Interviewer: The target is an RNase H type-1 domain-containing protein from Spirodela intermedia.

Target sequence: MDTTEAGQWKLNVDGASQGNPGSSGGGGILRDSTGCILFAFSNFYNIQTNTVAEAMAIRDGLFLCEEQNITNIVLESDSKVLVDMLRADSCPHWRLKNIWADIMRCRGRITTITHQFREGNQTADALAAHGVRSRRRTVFSFWQDMPLEARGAHRLERLGIPSLRIHRTPLPASPRQWRIAWRRSGVVTIGR

Starting antibody, heavy (HC) and light (LC) chains each numbered sequentially: VH: EVQLQQSGAELVRPGALVKLSCKASGFTLTDYYVHWVKQRPEQGLEWIGWIDVGDGDIIYDPRFRGKASITADTSSNTAYLQLSSLTSEDAAVYYCATESRYSESAMTYWGQGTTLTVSA VL: DIQMTQSPSSLFASLGGKVTITCKASQDVDGILAWFQHKPGKGPRLLIHYATNLQPGIPSRFSGSGSGRDYSFSISNLEPEDIATYYCLQHDEYQTFGGGTKLEIK

In silico complex, binder last:
Amino acid sequence: MDTTEAGQWKLNVDGASQGNPGSSGGGGILRDSTGCILFAFSNFYNIQTNTVAEAMAIRDGLFLCEEQNITNIVLESDSKVLVDMLRADSCPHWRLKNIWADIMRCRGRITTITHQFREGNQTADALAAHGVRSRRRTVFSFWQDMPLEARGAHRLERLGIPSLRIHRTPLPASPRQWRIAWRRSGVVTIGR
Amino acid sequence: EVQLQQSGAELVRPGALVKLSCKASGFTLTDYYVHWVKQRPEQGLEWIGWIDVGDGDIIYDPRFRGKASITADTSSNTAYLQLSSLTSEDAAVYYCATESRYSESAMTYWGQGTTLTVSA
Amino acid sequence: DIQMTQSPSSLFASLGGKVTITCKASQDVDGILAWFQHKPGKGPRLLIHYATNLQPGIPSRFSGSGSGRDYSFSISNLEPEDIATYYCLQHDEYQTFGGGTKLEIK
């Protein structure tokens, strides 16, 4: 994968917590401009608040980017608090002090910071949930190695289709949506 | 297997200086804050301050500024509390405790305490 | 500069009973509050952090609750090993202990 010639890289990250604070994990995915993955990750963070879990996910994604010498990163997160902090280059929360310091060491690699609604960040969400469930750190180099739900979300995100709950019926509500999903995915997966 | 081993009891004279130690085994202090806590006889716990062993930041409770000096030596995996100009008010048990510098928690691991006696 | 007012200063209770200890902060501490058990001759033991989260290995008969400035700690089904002094701690950048509560069981 050509990082310096491809232009921008998109890093989607998410933290998950079962309670605030609660059992927590994080996940993220780095993709090029064509939607091809360079890496994805999931991790377990023990007991954290939502904000700390999301910050740890940003840090972990950026550390993997640093290992691969990736720059020109578009960072996308559904945490408005952290996006606002990153845009201001300011962290008013002492409890994030050392996670923030780690993020700031990588700050120069980021060119754009975008708040993404949860519906547009479903691959990272699935990876974070996997981190909570598996209770371990995993780095994925190929999309086929990702957990099933993350693979499904990744494919839908590459197609530009909003994340859809897979229905038990084989047909979407409109014929056009059915043909697009059918053609792009190759196989319609029946949920539940 | 994770332990904080504090130095032994000290008997010192008023006006003297003492340096108490707290050695970690089973883990590396550079990933932790080290806190120091004082308890005089029949009294409650008083927080003295912490050192972030990873970056060298130090914070003291205002009541201990000028009295206490907290340091750490990463090569020996040991934190220190130095107390100066000792008086009878400094006679107490002193605890060290650690807190992860990366996760939101509290003082999790504690040493056994060091008794400091100040007598003429 | 946060003050922590812990009540009561001492308690007497029966085995198998329940006790409740409170801490009131002089300002909102946003759930950043811990509870410690301290027995003579030993270092304190962390029981609960973030007001409600039990540490690994701590029995579920210990519990914490509260928000803002007002926090509570309870021990149910009291056992003889629970004889100790209990402290709350506001544990943000500056740390502040409550005055402590000495528990005796009869």
């Amino acid at each position: 994968m050509d990082t310096t010639e491809a232009g921008q890289w998109k890093l989607n990250v998410d933290g998950a917590s079962q309670g605030n604070p609660g059992s927590s994990g994080g996940g993220g995915i780095l993709r090029d401009s064509t939607g091809c993955i360079l890496f994805a990750f999931s991790n377990f963070y023990n007991i954290q608040t939502n904000t700390v879990a999301e910050a740890m996910a940003i840090r972990d994604g950026l550390f993997l980017c640093e290992e691969q010498n990736i720059t020109n990163i578009v960072l996308e997160s559904d945490s408005k608090v952290l996006v606002d902090m990153l845009r201001a280059d300011s962290c008013p929360h002492w409890r994030l002090k050392n996670i923030w310091a780690d993020i700031m060491r990588c700050r120069g690699r980021i060119t754009t910071i975008t708040h993404q609604f949860r519906e547009g960040n479903q691959t990272a969400d699935a990876l974070a949930a996997h981190g909570v469930r598996s209770r371990r750190r995993t780095v994925f180099s190929f999309w086929q190695d990702m957990p099933l739900e993350a693979r499904g979300a990744h494919r839908l995100e590459r197609l530009g289709i909003p994340s859809l709950r897979i229905h038990r019926t084989p047909l979407p509500a409109s014929p056009r949506q059915w043909r697009i999903a059918w053609r792009r995915s190759g196989v319609v997966t029946i949920g539940r | 297997e994770v332990q904080l081993q504090q130095s032994g009891a000290e008997l010192v004279r008023p006006g003297a200086l003492v340096k108490l130690s707290c050695k970690a085994s089973g883990f590396t202090l550079t990933d932790y804050y080290v806190h120091w806590v004082k308890q005089r006889p029949e009294q409650g716990l008083e927080w003295i301050g912490w050192i972030d062993v990873g970056d060298g930041d130090i914070i003291y409770d205002p009541r201990f500024r000028g009295k206490a000096s907290i340091t750490a030596d990463t090569s020996s995996n040991t934190a220190y509390l130095q107390l100066s100009s000792l008086t009878s008010e400094d006679a107490a048990v002193y605890y060290c405790a650690t807190e992860s510098r990366y996760s939101e928690s509290a003082m999790t691991y504690w040493g056994q305490g060091t008794t400091l006696t100040v007598s003429a | 500069d946060i003050q922590m007012t812990q009540s009561p200063s001492s308690l007497f209770a029966s085995l198998g009973g329940k006790v409740t200890i409170t801490c009131k902060a002089s300002q909102d501490v946003d759930g950043i509050l811990a509870w410690f058990q301290h027995k003579p001759g030993k270092g304190p033991r962390l029981l609960i952090h973030y007001a409600t989260n039990l540490q690994p290995g701590i029995p579920s008969r210990f519990s914490g609750s509260g928000s803002g400035r007002d926090y509570s700690f309870s021990i149910s089904n009291l056992e003889p090993e629970d004889i100790a002094t209990y402290y709350c701690l506001q544990h943000d950048e500056y740390q502040t202990f409550g005055g402590g509560t000495k528990l005796e069981i009869k």

Designer: All structures and binding effects here come from computation, not measurement.

Interviewer: What does Y to L at HC position 102, in CDR-H3, do?

Designer: The tyrosine rests against target N98. Predicted affinity falls with leucine, so the parent stays. No reliable pose emerges, but this site may need a broad aromatic face.

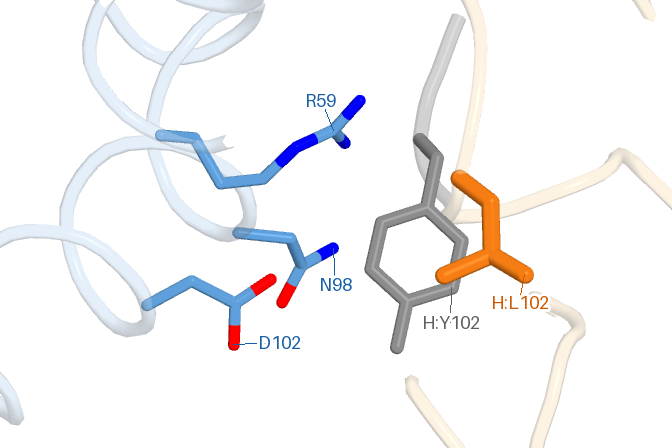
HC Y to L at position 102 near target R59, N98 and D102, with the old side chain gray, the new orange and the target's residues blue. The close-ups each come from a single predicted structure, whose polar contacts are dashed; the discussion ignores those that don't recur across predictions.

Interviewer: And E to M at HC position 99?

Designer: This CDR-H3 glutamate only grazes target R95. Predicted affinity rises, making this the parent. Methionine brushes target W94, and LC D92 gains a hydrogen bond to that tryptophan, though HC E104 and LC Y50 lose contacts. A neutral, flexible chain probably suits the spot better than a poorly paired charge.

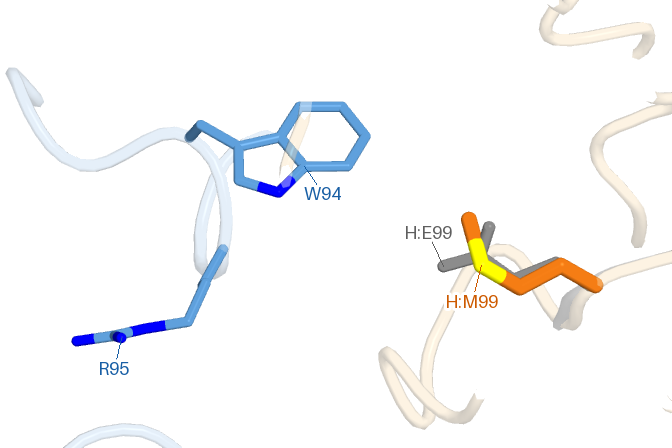
HC E to M at position 99, with target W94 and R95.

Interviewer: What about E to P at HC position 104 with N to Y at LC position 53?

Designer: The glutamate now just skims target R95, while the CDR-L2 asparagine lies against target I47. Predicted affinity rises sharply, and both mutations carry forward. Proline packs against target W94 and R95, with a backbone hydrogen bond to R95. Tyrosine keeps I47 and hydrogen-bonds to the target's P21 backbone. HC S103 also gains a bond to target Q48, and LC Y50 engages R95. Proline may stiffen CDR-H3 while tyrosine adds reach, but their contributions can't be separated.

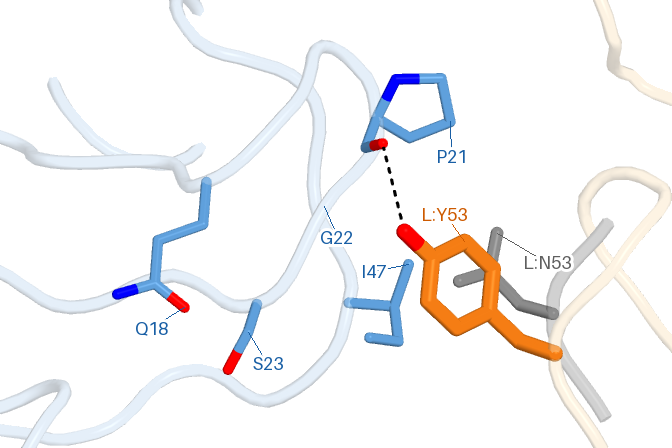
LC N to Y at position 53, with target P21, G22 and I47.

Interviewer: How about S to R at HC position 103 and P to F at 104?

Designer: Serine bonds to target Q48, and proline sits against target W94 and R95. There is a large fall in predicted affinity. Arginine lies against target N46 instead. Phenylalanine keeps the packing, but backbone bonds from it and HC R101 disappear, suggesting that bulk distorts the loop.

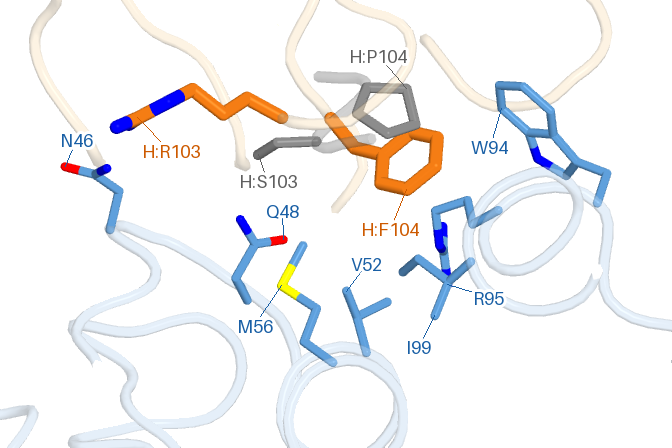
HC S to R at position 103 and P to F at 104, with target N46, Q48, W94 and R95.

Interviewer: Suppose we take S to T at HC position 103 and Y to E at LC position 50?

Designer: Serine has its Q48 bond; the tyrosine contacts target P21, I47 and R95, hydrogen-bonding to the last. Predicted affinity falls steeply. Threonine touches target Q48 and M56 without that bond. Glutamate forms a salt bridge with R95 but loses I47. Charge pairing apparently can't make up for the lost ring and serine bond together.

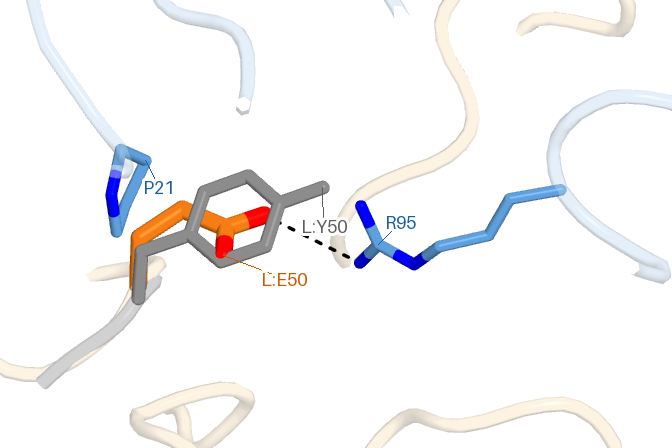
LC Y to E at position 50, with target P21 and R95 and the old binder overlaid on the new pose.

Interviewer: In CDR-H2, what follows D to E at HC position 52 and D to T at 55?

Designer: Both aspartates form salt bridges with target K97, and D52 also bonds to target N98. The pair makes predicted affinity fall a long way. Glutamate preserves its position's interactions, but threonine hardly reaches K97, and LC Y53 loses its hydrogen bond. The lysine may need both acids, or the longer glutamate may displace the binder.

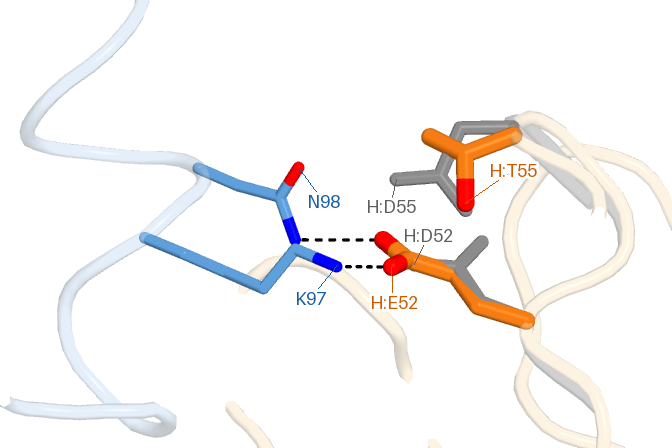
HC D to E at position 52 and D to T at 55, with target K97 and N98 and the old binder overlaid on the new pose.

Interviewer: And E to D at LC position 93?

Designer: This CDR-L3 glutamate leans on target W94. Predicted affinity falls. Aspartate scarcely reaches the ring, and LC Y50 and Y53 lose contacts too. Since the charge is unchanged, length seems to matter.

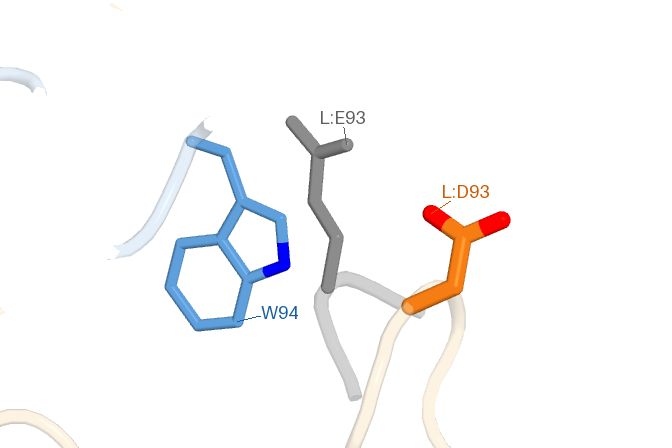
LC E to D at position 93, with target W94.

Interviewer: What of D to F at HC position 55 with P to I at 104?

Designer: The aspartate pairs with target K97; the proline contacts target W94 and R95. Predicted affinity falls heavily. The pose is too uncertain to interpret, though phenylalanine cannot form a salt bridge and isoleucine lacks proline's backbone constraint.

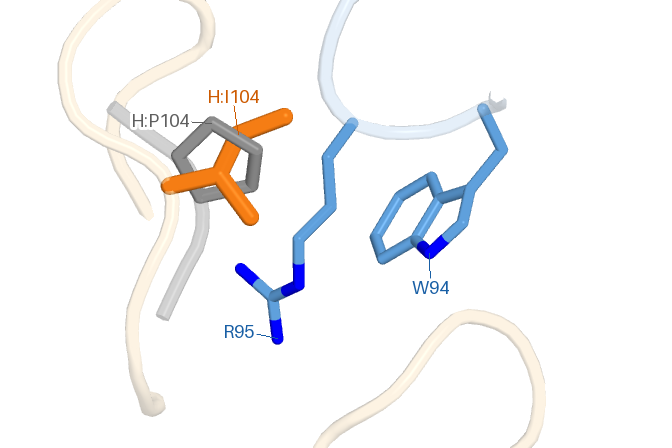
HC P to I at position 104, with target W94 and R95.

Interviewer: Consider Y to R at HC position 33, in CDR-H1, and R to L at HC position 101.

Designer: Both original residues hydrogen-bond to target N98, although R101 sits near the like charge of target K97. A steep fall in predicted affinity follows, with no dependable pose. Disrupting N98's partners plausibly costs more than removing that repulsion saves, and the new arginine may bring its own.

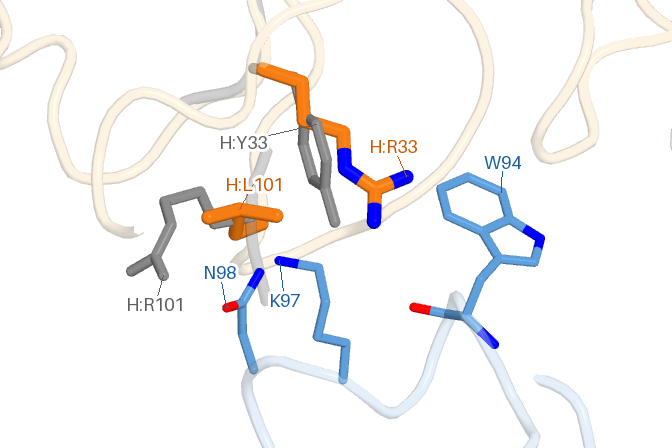
HC Y to R at position 33 and R to L at 101, overlaid on the parent's pose with target W94, K97 and N98.

Interviewer: How does D to A at HC position 55 fare with D to T at LC position 92?

Designer: These aspartates bond to target K97 and W94, respectively. Predicted affinity falls substantially. Threonine makes a backbone hydrogen bond to W94, but alanine offers K97 no charge. HC Y33 and D52 gain packing against the lysine, seemingly a poor substitute.

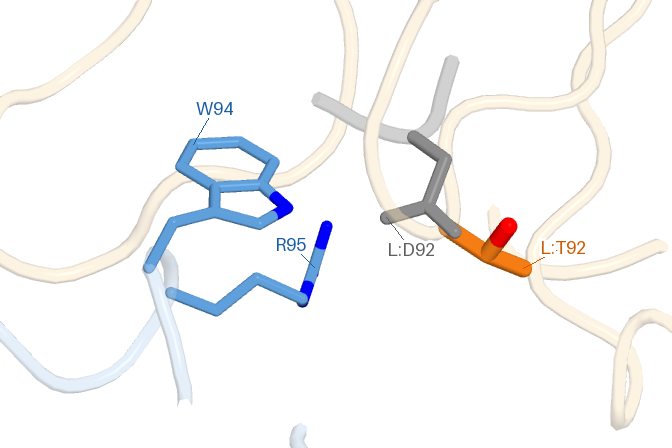
LC D to T at position 92, with target W94 and R95.

Interviewer: What if P to F at HC position 104 accompanies E to D at LC position 93?

Designer: Both parent residues touch target W94, and proline also holds target R95. Predicted affinity falls far, further than with the aspartate alone. Phenylalanine again packs without the backbone bond, and HC S103 loses its bond to target Q48. That supports a role for proline in shaping the loop.

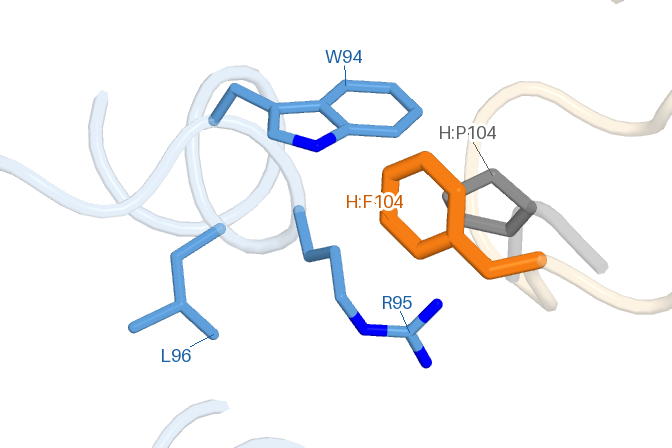
HC P to F at position 104, with target W94, R95 and L96.

Interviewer: And in the LC, I to M at position 32 with H to R at 49?

Designer: The CDR-L1 isoleucine grazes target R95, and the framework histidine grazes target I47. The fall in predicted affinity is large. Both replacements make only faint contact, the binder shifts, and LC Y50 lets go of R95. These peripheral residues may help position that tyrosine.

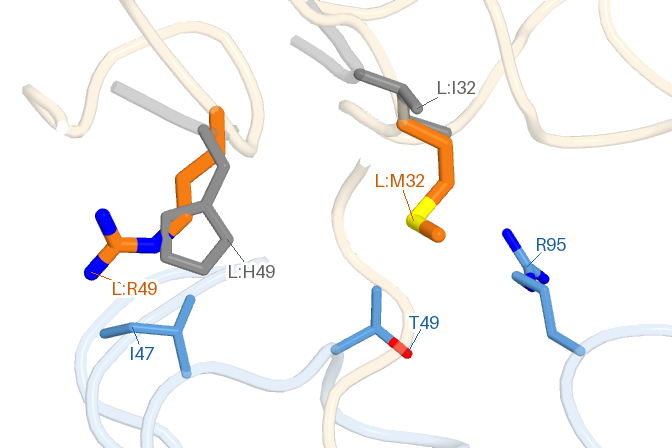
LC I to M at position 32 and H to R at 49, with target I47, T49 and R95.

Interviewer: What happens with S to A at HC position 103 and D to N at LC position 92?

Designer: They start with hydrogen bonds to target Q48 and W94, respectively. Predicted affinity falls sharply. Both bonds vanish, as do LC H91's backbone bond to target R95 and LC E93's packing on W94. Small polar groups appear to keep these loops seated.

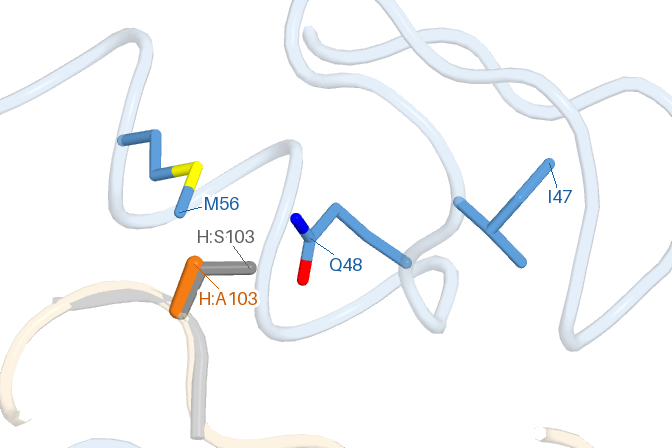
HC S to A at position 103, with target I47, Q48 and M56.

Interviewer: How about S to Y at HC position 105?

Designer: The serine makes slight contact with target R95. With tyrosine, predicted affinity falls, so the parent stays. The new ring and LC I32 pack against R95, but LC Y50 loses its hold there. The added bulk probably displaces a better interaction.

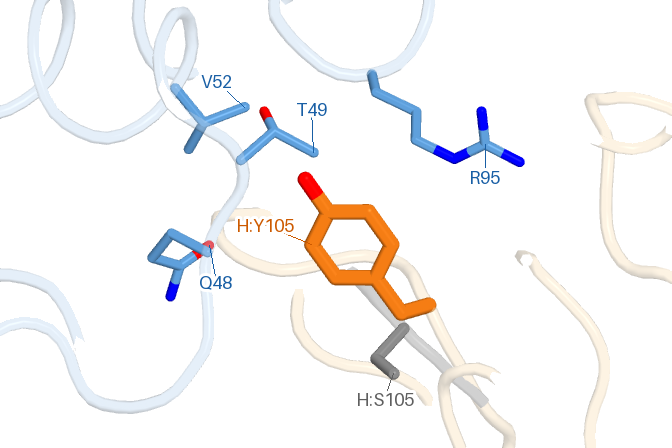
HC S to Y at position 105, with target Q48, T49, V52 and R95.

Interviewer: And in the HC, Y to W at position 102 with T to E at 108?

Designer: Tyrosine rests on target N98, while threonine has no consistent contact. Predicted affinity rises, giving a new parent. Tryptophan packs against target N98, I99 and R184, and hydrogen-bonds to the target's D102 and N98 backbone. Glutamate touches target T189. A larger ring helping would fit the leucine result, though either mutation could contribute.

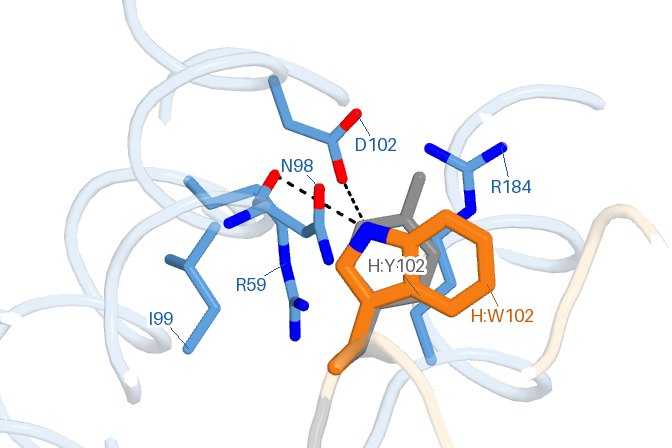
HC Y to W at position 102, with target N98, I99, D102 and R184 and the old binder overlaid on the new pose.

Interviewer: What about D to L at HC position 52 with Y to W at LC position 53?

Designer: Aspartate bonds to target K97 and N98; tyrosine contacts target I47 and the P21 backbone. Predicted affinity falls greatly, and no trustworthy pose remains. Losing both the carboxylate and the hydroxyl is a plausible cause.

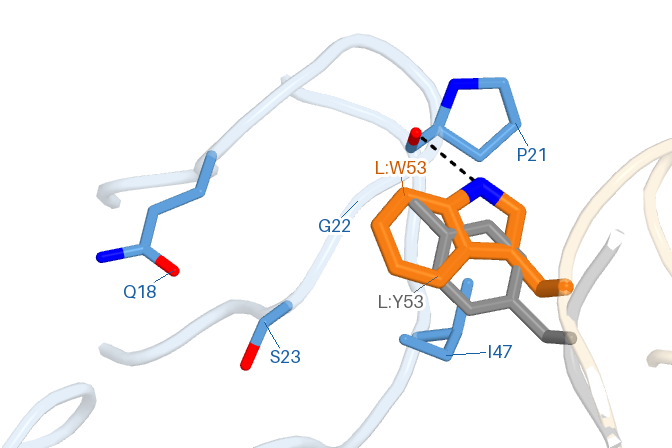
LC Y to W at position 53, with target P21, G22 and I47.

Interviewer: Which design is best overall?

Designer: The one carrying HC M99, W102, P104 and E108 with LC Y53. Its predicted affinity is far above the start's, and its interface is confidently modelled.

Final sequences: VH: EVQLQQSGAELVRPGALVKLSCKASGFTLTDYYVHWVKQRPEQGLEWIGWIDVGDGDIIYDPRFRGKASITADTSSNTAYLQLSSLTSEDAAVYYCATMSRWSPSAMEYWGQGTTLTVSA VL: DIQMTQSPSSLFASLGGKVTITCKASQDVDGILAWFQHKPGKGPRLLIHYATYLQPGIPSRFSGSGSGRDYSFSISNLEPEDIATYYCLQHDEYQTFGGGTKLEIK

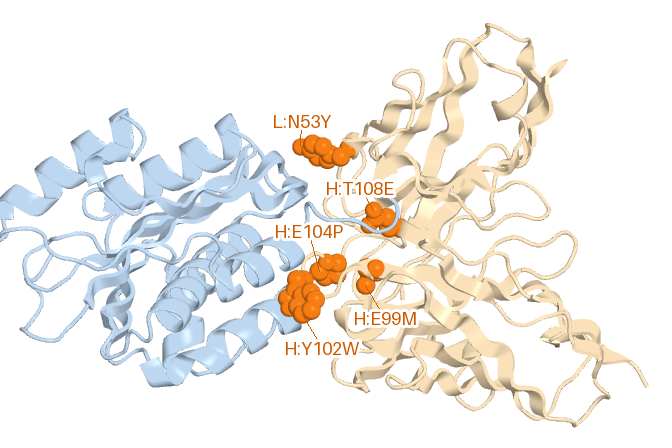
The final complex, target pale blue and binder pale orange, with mutated side chains as orange spheres.

Interviewer: What does this target want from a binder?

Designer: The predictions favor a close fit around the target's helical W94, R95, K97 and N98. K97 takes the short acids HC D52 and D55, while N98 takes hydrogen bonds from HC Y33, D52 and R101 and a large aromatic at HC 102. W94 and R95 suit nonpolar HC M99 and P104, supported by LC H91, D92 and the longer acid E93. Tyrosines at LC 50 and 53 cover target P21 and I47, and the small hydroxyl of HC S103 meets target Q48. Target I190 adds packing with HC V2, F27, Y32 and Y109, positions left unmutated.

Although many mutations come in pairs, the predictions argue against neutralizing the acids around target K97, shortening LC E93, replacing HC P104, or adding bulk near target R95 that dislodges LC Y50.